# Side-chain swaps in a minibinder against a response regulator receiver domain

The target is a response regulator receiver domain-containing protein from Novosphingobium.

Target sequence: MHIDSHSSGLSALVVDDNGLIALDTREVLIELGFPEVHIAADGGEALARLAHRSYDWALVDGTLKGGDLECVVGRLDEKGIPLVFVCSQPDGSDIAVERDGRLFIARPYGKKNLAALILPSA

Starting binder sequence: SKEREAIKEIKSQFSTLVRLFERKKGDEEALKEIAREFKKVIKKFPPKYKKVFKDLFKKHPEIAKYFEDWLNQ

All structures and binding outcomes described here are computed predictions rather than measurements.

## T16I

Q: What happens when Thr16, in the binder's first helix, becomes isoleucine?

A: Predicted affinity rises over the starting design, and T16I is carried forward. Both side chains rest against the target's Leu20 and Asp24. Isoleucine keeps threonine's branched shape but is larger and has no hydroxyl, so it probably makes a better nonpolar partner for the target's leucine.

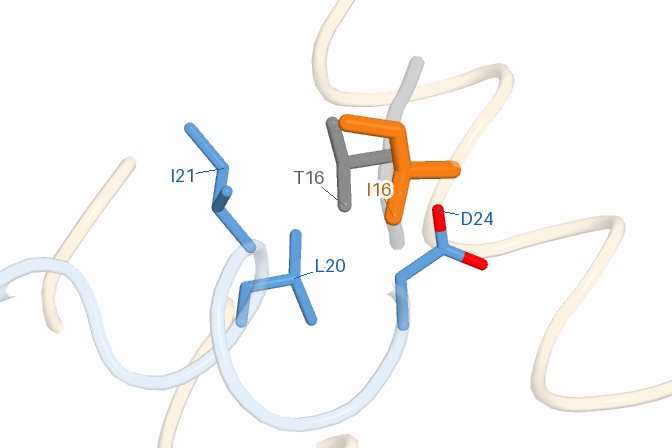
T16I is shown with the old side chain in gray, the new one in orange, and target Leu20, Ile21 and Asp24 in blue. The close-ups each come from a single predicted structure, whose polar contacts are dashed; the text follows the consensus of the predictions, so the two can differ.

## L17Y

Q: How does tyrosine fare in place of the binder's neighboring Leu17?

A: Predicted affinity falls sharply, so leucine stays. Leu17 only grazes the target's Leu20, and with tyrosine the binder cannot be placed reliably on the target. The bulky ring may disturb the binder's own packing, though there are no dependable new contacts to confirm this.

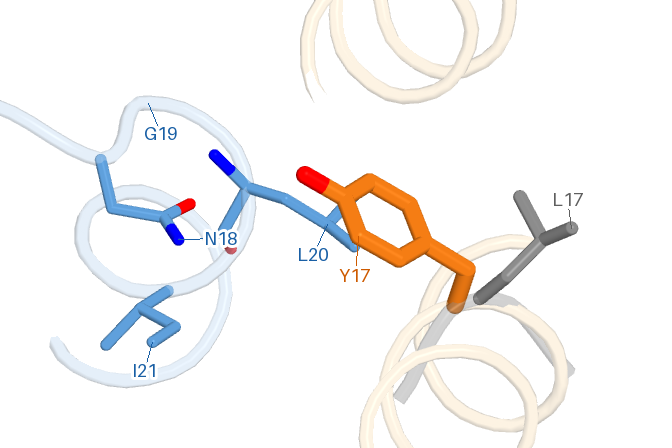
L17Y is laid onto the earlier design's pose beside target Asn18, Gly19, Leu20 and Ile21.

## R19D+R23N

Q: Two arginines in the binder's first helix become aspartate and asparagine. What is the effect?

A: The pair is computed to be unfavorable and is dropped. In the best design so far, both arginines form salt bridges with target Asp24, and Arg23 also pairs with target Glu31 and lies against Glu27. The candidate has no trustworthy bound arrangement. Removing positive charge and adding negative charge beside this acidic patch is a likely cause, but the swaps cannot be judged separately.

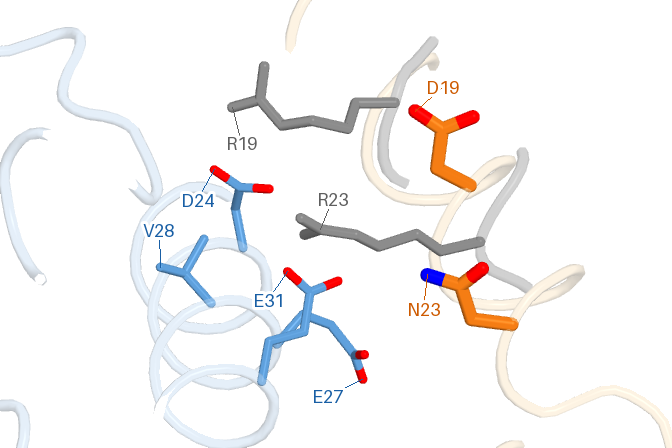
R19D+R23N is shown with target Asp24, Glu27, Val28 and Glu31.

## S12Y+R23K

Q: What if, along the same helix, Ser12 becomes tyrosine and Arg23 becomes lysine?

A: Predicted affinity rises, and both swaps are kept. Ser12 has no consistent target partner, whereas tyrosine reaches Pro108 in a target loop. Lys23 retains the salt bridge to target Glu31 but gives up arginine's contacts with Asp24 and Glu27. Aromatic rings often sit well against proline, which could explain the gain, although neither swap is tested alone.

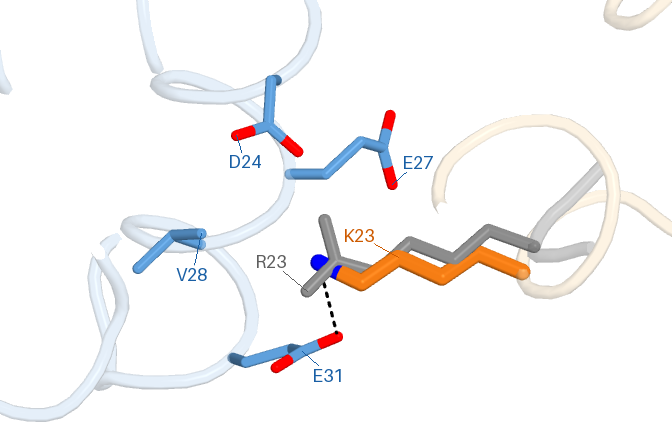
R23K is shown with target Asp24, Glu27, Val28 and Glu31.

## Y12W+L20I

Q: How does a candidate with tryptophan at binder position 12 and isoleucine at 20, both in the first helix, compare?

A: It is computed to be strongly unfavorable, and neither swap is kept. Trp12 adds target Ile21 and Arg107 to the Pro108 contact. However, where the binder's Leu20 spans target Leu20, Leu23 and Asp24, isoleucine meets only target Leu20. Binder Lys24 also loses its packing and salt bridge with target Glu27, and binder Glu33 leaves target Leu23. The losses along the target's helix seem to outweigh the added contacts.

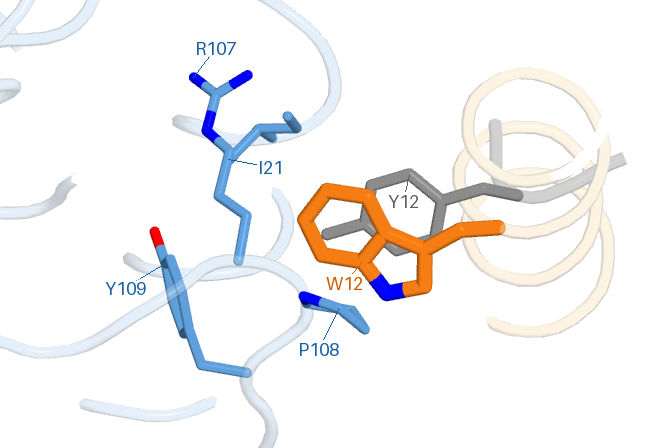
Y12W is shown with target Ile21, Arg107, Pro108 and Tyr109.

## R19I+E33V

Q: What follows when nonpolar residues replace Arg19 in the binder's first helix and Glu33 in its second?

A: Predicted affinity is about unchanged, and the best design so far stands. The salt bridges from Arg19 to target Asp24 and from Glu33 to target Arg26 disappear. Ile19 merely brushes Asp24, and Val33 keeps only a trace of glutamate's packing against target Leu23. These bridges may be worth little, as is common for solvent-exposed pairs, or the swaps may offset each other.

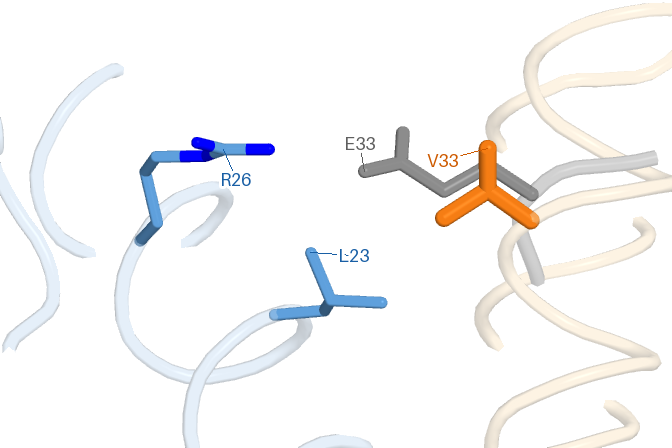
E33V is shown beside target Leu23 and Arg26.

## Y12W+R19I

Q: What results from combining the first-helix swaps Y12W and R19I, with binder Leu20 in place?

A: Predicted affinity falls, and the candidate is set aside. Trp12 lies against target Ile21 instead of Pro108, and Ile19 offers no lasting contact in place of the bridge to target Asp24. Binder Lys44 gains a hydrogen bond to the backbone of target Asp17. Both tryptophan candidates lose ground, suggesting that tyrosine fits better, but each carries a second swap.

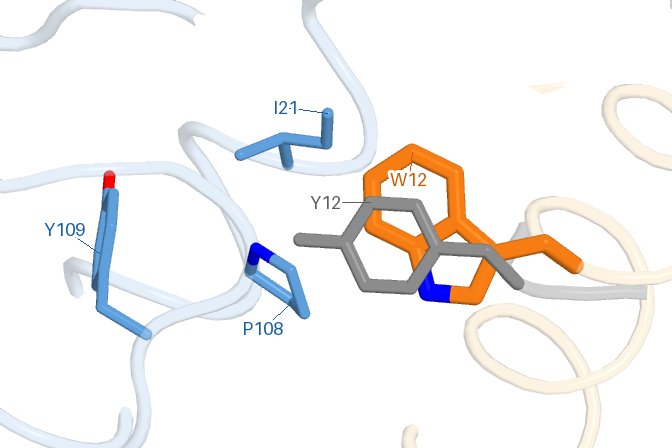
Y12W is shown beside target Ile21, Pro108 and Tyr109.

## D27N

Q: Asp27 sits in a binder loop. What does changing it to asparagine do?

A: The swap is computed to be roughly neutral and is not adopted. Neither residue has a persistent contact with the target, so the charge removed is probably too distant to matter.

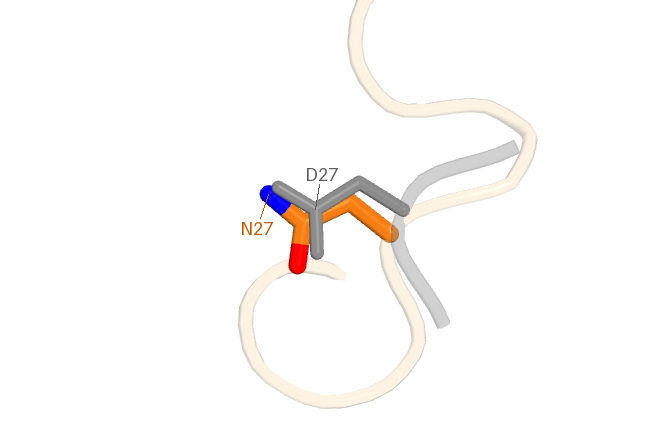
D27N is shown with no target residue near enough to draw.

## R19H

Q: How does the binder respond to histidine in place of first-helix Arg19?

A: Predicted affinity falls, so arginine remains. Its salt bridge to target Asp24 gives way to a glancing contact, while binder Lys44 gains a hydrogen bond to the target's Asp17 backbone. Histidine is shorter and mostly uncharged, yet R19I+E33V loses the same bridge without a net penalty. The contacts therefore do not fully explain this result.

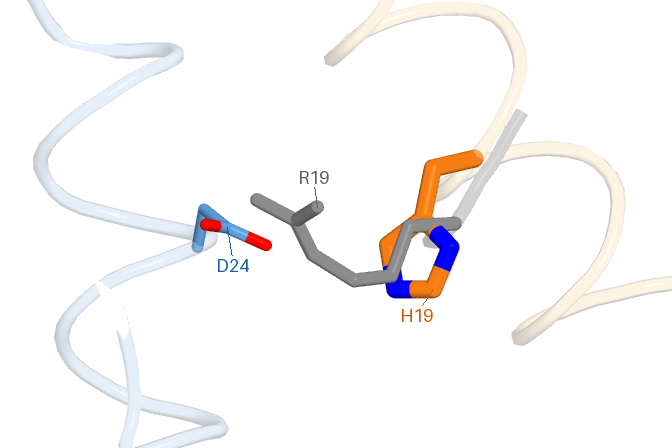
R19H is shown next to target Asp24.

## E33D+E37P

Q: In the binder's second helix, Glu33 becomes aspartate and Glu37 becomes proline. What is the outcome?

A: Together they are computed to be unfavorable, and both glutamates stay. The shorter Asp33 loses the bridge to target Arg26 and scarcely reaches Leu23. Pro37 keeps glutamate's contacts with target Gly19 and Leu20 but misses Leu23. Poorer coverage of Leu23 and proline's tendency to distort helices could both contribute.

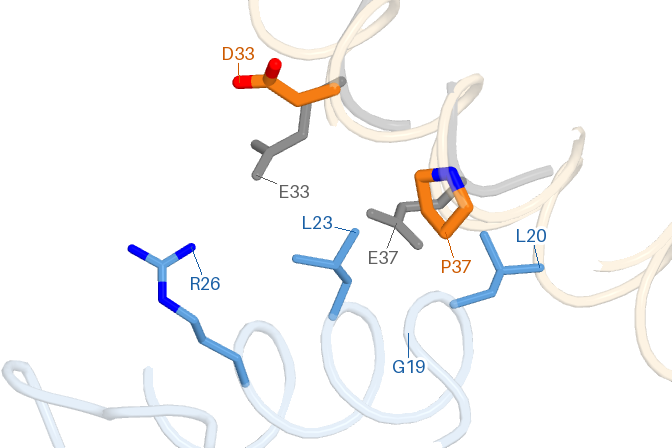
E33D+E37P is shown with target Gly19, Leu20, Leu23 and Arg26.

## L20F

Q: What does phenylalanine do in place of Leu20 in the binder's first helix?

A: Predicted affinity falls steeply, and leucine is retained. The ring still meets target Leu23 and Asp24, but it trades target Leu20 for Glu27, against which binder Lys24 no longer packs. Taken with the isoleucine candidate, this suggests that the site depends on leucine's shape, which reaches both target leucines at once.

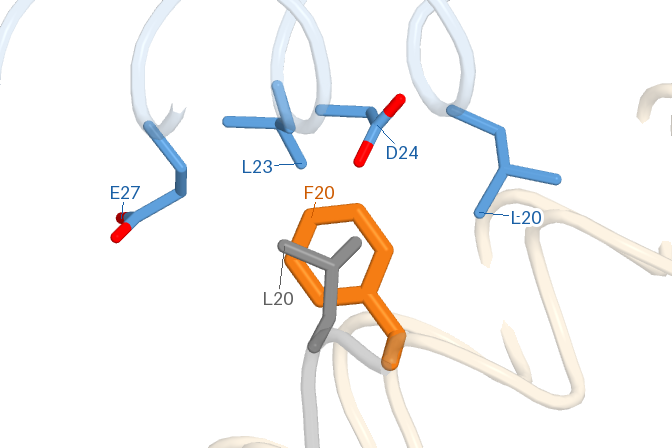
L20F is shown among target Leu20, Leu23, Asp24 and Glu27.

## I16Y+E37K

Q: What happens with tyrosine at position 16 in the binder's first helix and lysine at 37 in its second?

A: The combination is computed to be highly unfavorable and is discarded. Ile16 normally lies against target Leu20 and Asp24, and Glu37 against target Gly19, Leu20 and Leu23. After the swaps, no reliable binding geometry emerges. Crowding around target Leu20 or the charge reversal could be responsible.

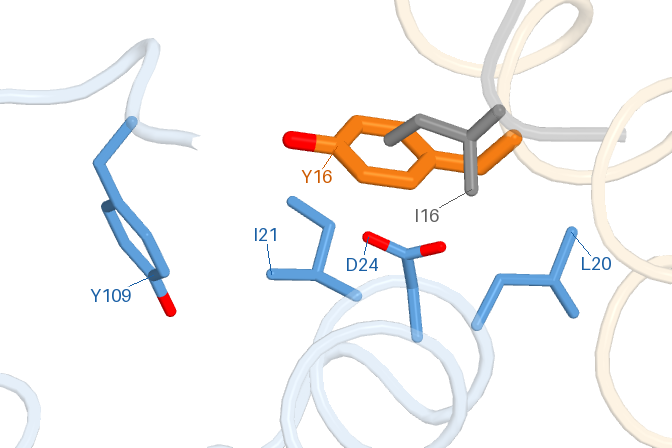
I16Y is shown with target Leu20, Ile21, Asp24 and Tyr109.

## E37T

Q: How does threonine compare with glutamate at position 37 in the binder's second helix?

A: Predicted affinity falls, and the swap is not kept. Threonine touches the same target residues, Gly19, Leu20 and Leu23. Elsewhere, binder Glu33 loses its packing against target Leu23, and binder Lys44 gains the hydrogen bond to the target's Asp17 backbone. A short, branched side chain may suit this helical position less well, although the contacts leave the cause uncertain.

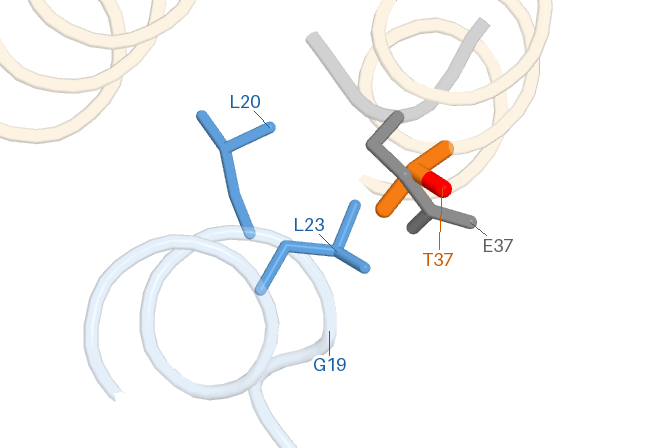
E37T is shown with target Gly19, Leu20 and Leu23.

## Q13H

Q: What is the effect of replacing Gln13, in the binder's first helix, with histidine?

A: The swap is computed to be favorable and joins T16I+S12Y+R23K in the best design so far. Just before the swap, Gln13 only skims target Asn18, Leu20 and Ile21. Histidine forms a hydrogen bond with Asn18 and settles against the target's Leu20. Its flat, polar ring plausibly suits a spot where a loop amide adjoins a nonpolar helix surface.

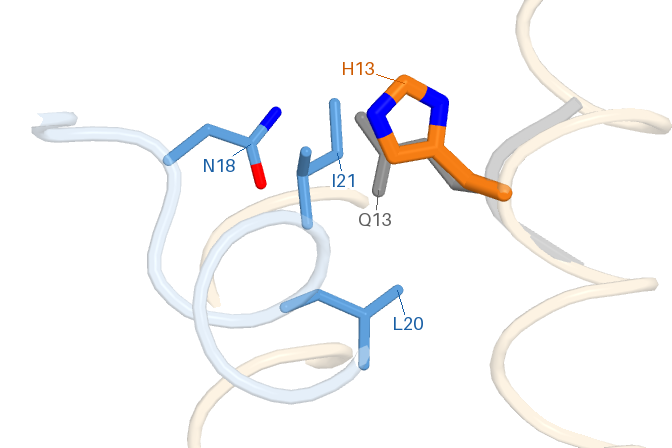
Q13H is shown with target Asn18, Leu20 and Ile21.

## K24F

Q: What if Lys24, farther along the same binder helix, becomes phenylalanine?

A: Predicted affinity holds about level, and lysine stays. Lys24 both lies against target Glu27 and forms a salt bridge with it, while phenylalanine preserves only the packing. Covering this surface may matter more than pairing with its charge.

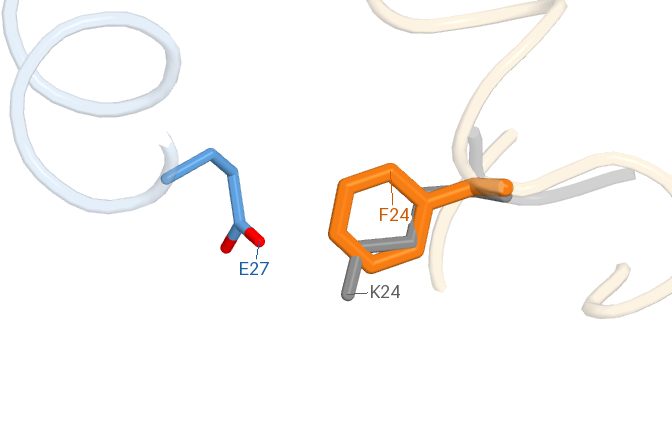
K24F is shown beside target Glu27.

## E37W

Q: How does tryptophan fare at position 37 in the binder's second helix?

A: There is a large fall in predicted affinity, so Glu37 remains. Tryptophan contacts target Gly19, Leu20 and Leu23 just as glutamate does, but binder Glu33 comes away from Leu23. Threonine causes that same loss with a smaller penalty, so it cannot be the whole explanation. The bulky ring may also shift how the helix sits.

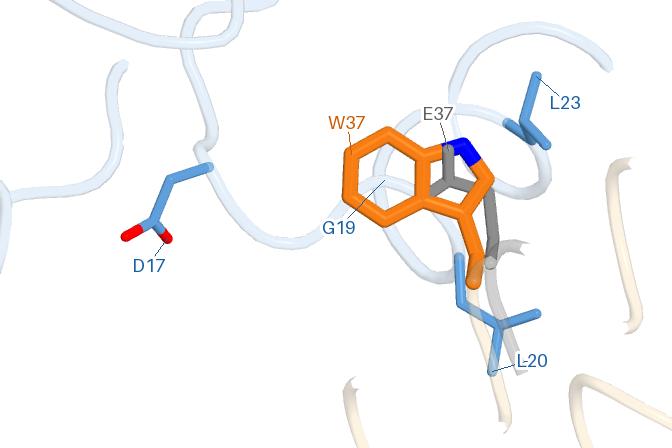
E37W is shown with target Asp17, Gly19, Leu20 and Leu23.

## E33Q

Q: What does glutamine do in place of Glu33 in the binder's second helix?

A: Predicted affinity is essentially the same, and the swap is not carried forward. In the best design so far, Glu33 rests against target Leu23 without bridging to Arg26, and the similarly sized glutamine does likewise. Binder Tyr12 gains a contact with target Arg107, to no evident benefit. The charge at position 33 appears dispensable.

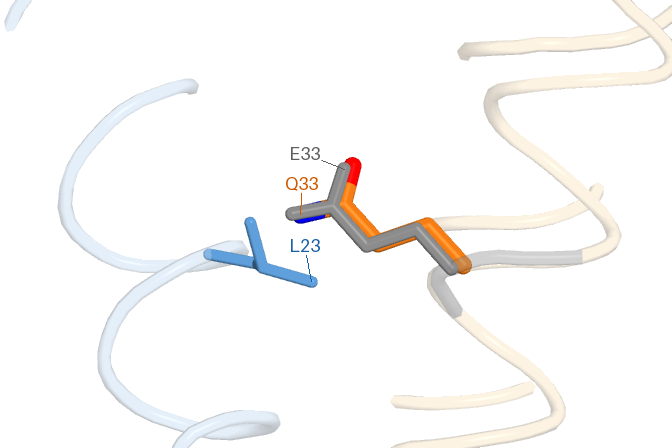
E33Q is shown next to target Leu23.

## S12Y+Q13H+T16I+R23K

The overall best design carries these four swaps. Its predicted affinity is far above that of the starting design, and its interface is modelled with confidence.

Final binder sequence: SKEREAIKEIKYHFSILVRLFEKKKGDEEALKEIAREFKKVIKKFPPKYKKVFKDLFKKHPEIAKYFEDWLNQ

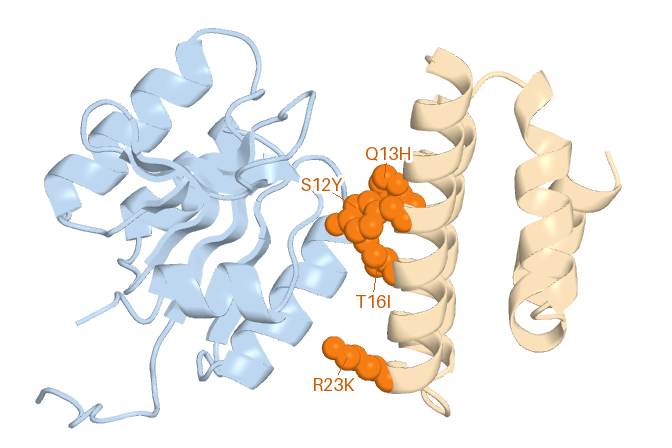
The final complex is shown with the target in pale blue, the binder in pale orange, and side chains that differ from the start as orange spheres.

## What the predictions favor

The predictions favor a binder that closely surrounds the target's Leu20, here with His13, Ile16 and Leu20 from its first helix and Glu37, Phe38 and Val41 from its second. Single swaps support isoleucine at 16 for nonpolar packing and histidine at 13, which also hydrogen-bonds to target Asn18. Leucine at 20 and glutamate at 37, both reaching target Leu23, are preferred over every replacement tried. Positions 38 and 41 are untested.

Around this center, the predictions favor binder Tyr12 against target Pro108 together with binder Lys23 near target Glu31. Binder Arg19 and Lys24 complement the acidic Asp24 and Glu27 of the target, though neither salt bridge appears essential. Binder positions 24, 27 and 33 each tolerate an uncharged replacement.

The swaps to avoid, by these predictions, are above all the aromatic ones tried at binder positions 17, 20 and 37, followed by histidine at 19 and threonine at 37. Tryptophan at 12, tyrosine at 16, isoleucine at 20, aspartate at 33, proline or lysine at 37, and removal of positive charge from both 19 and 23 are also suspect, though that evidence comes only from paired swaps.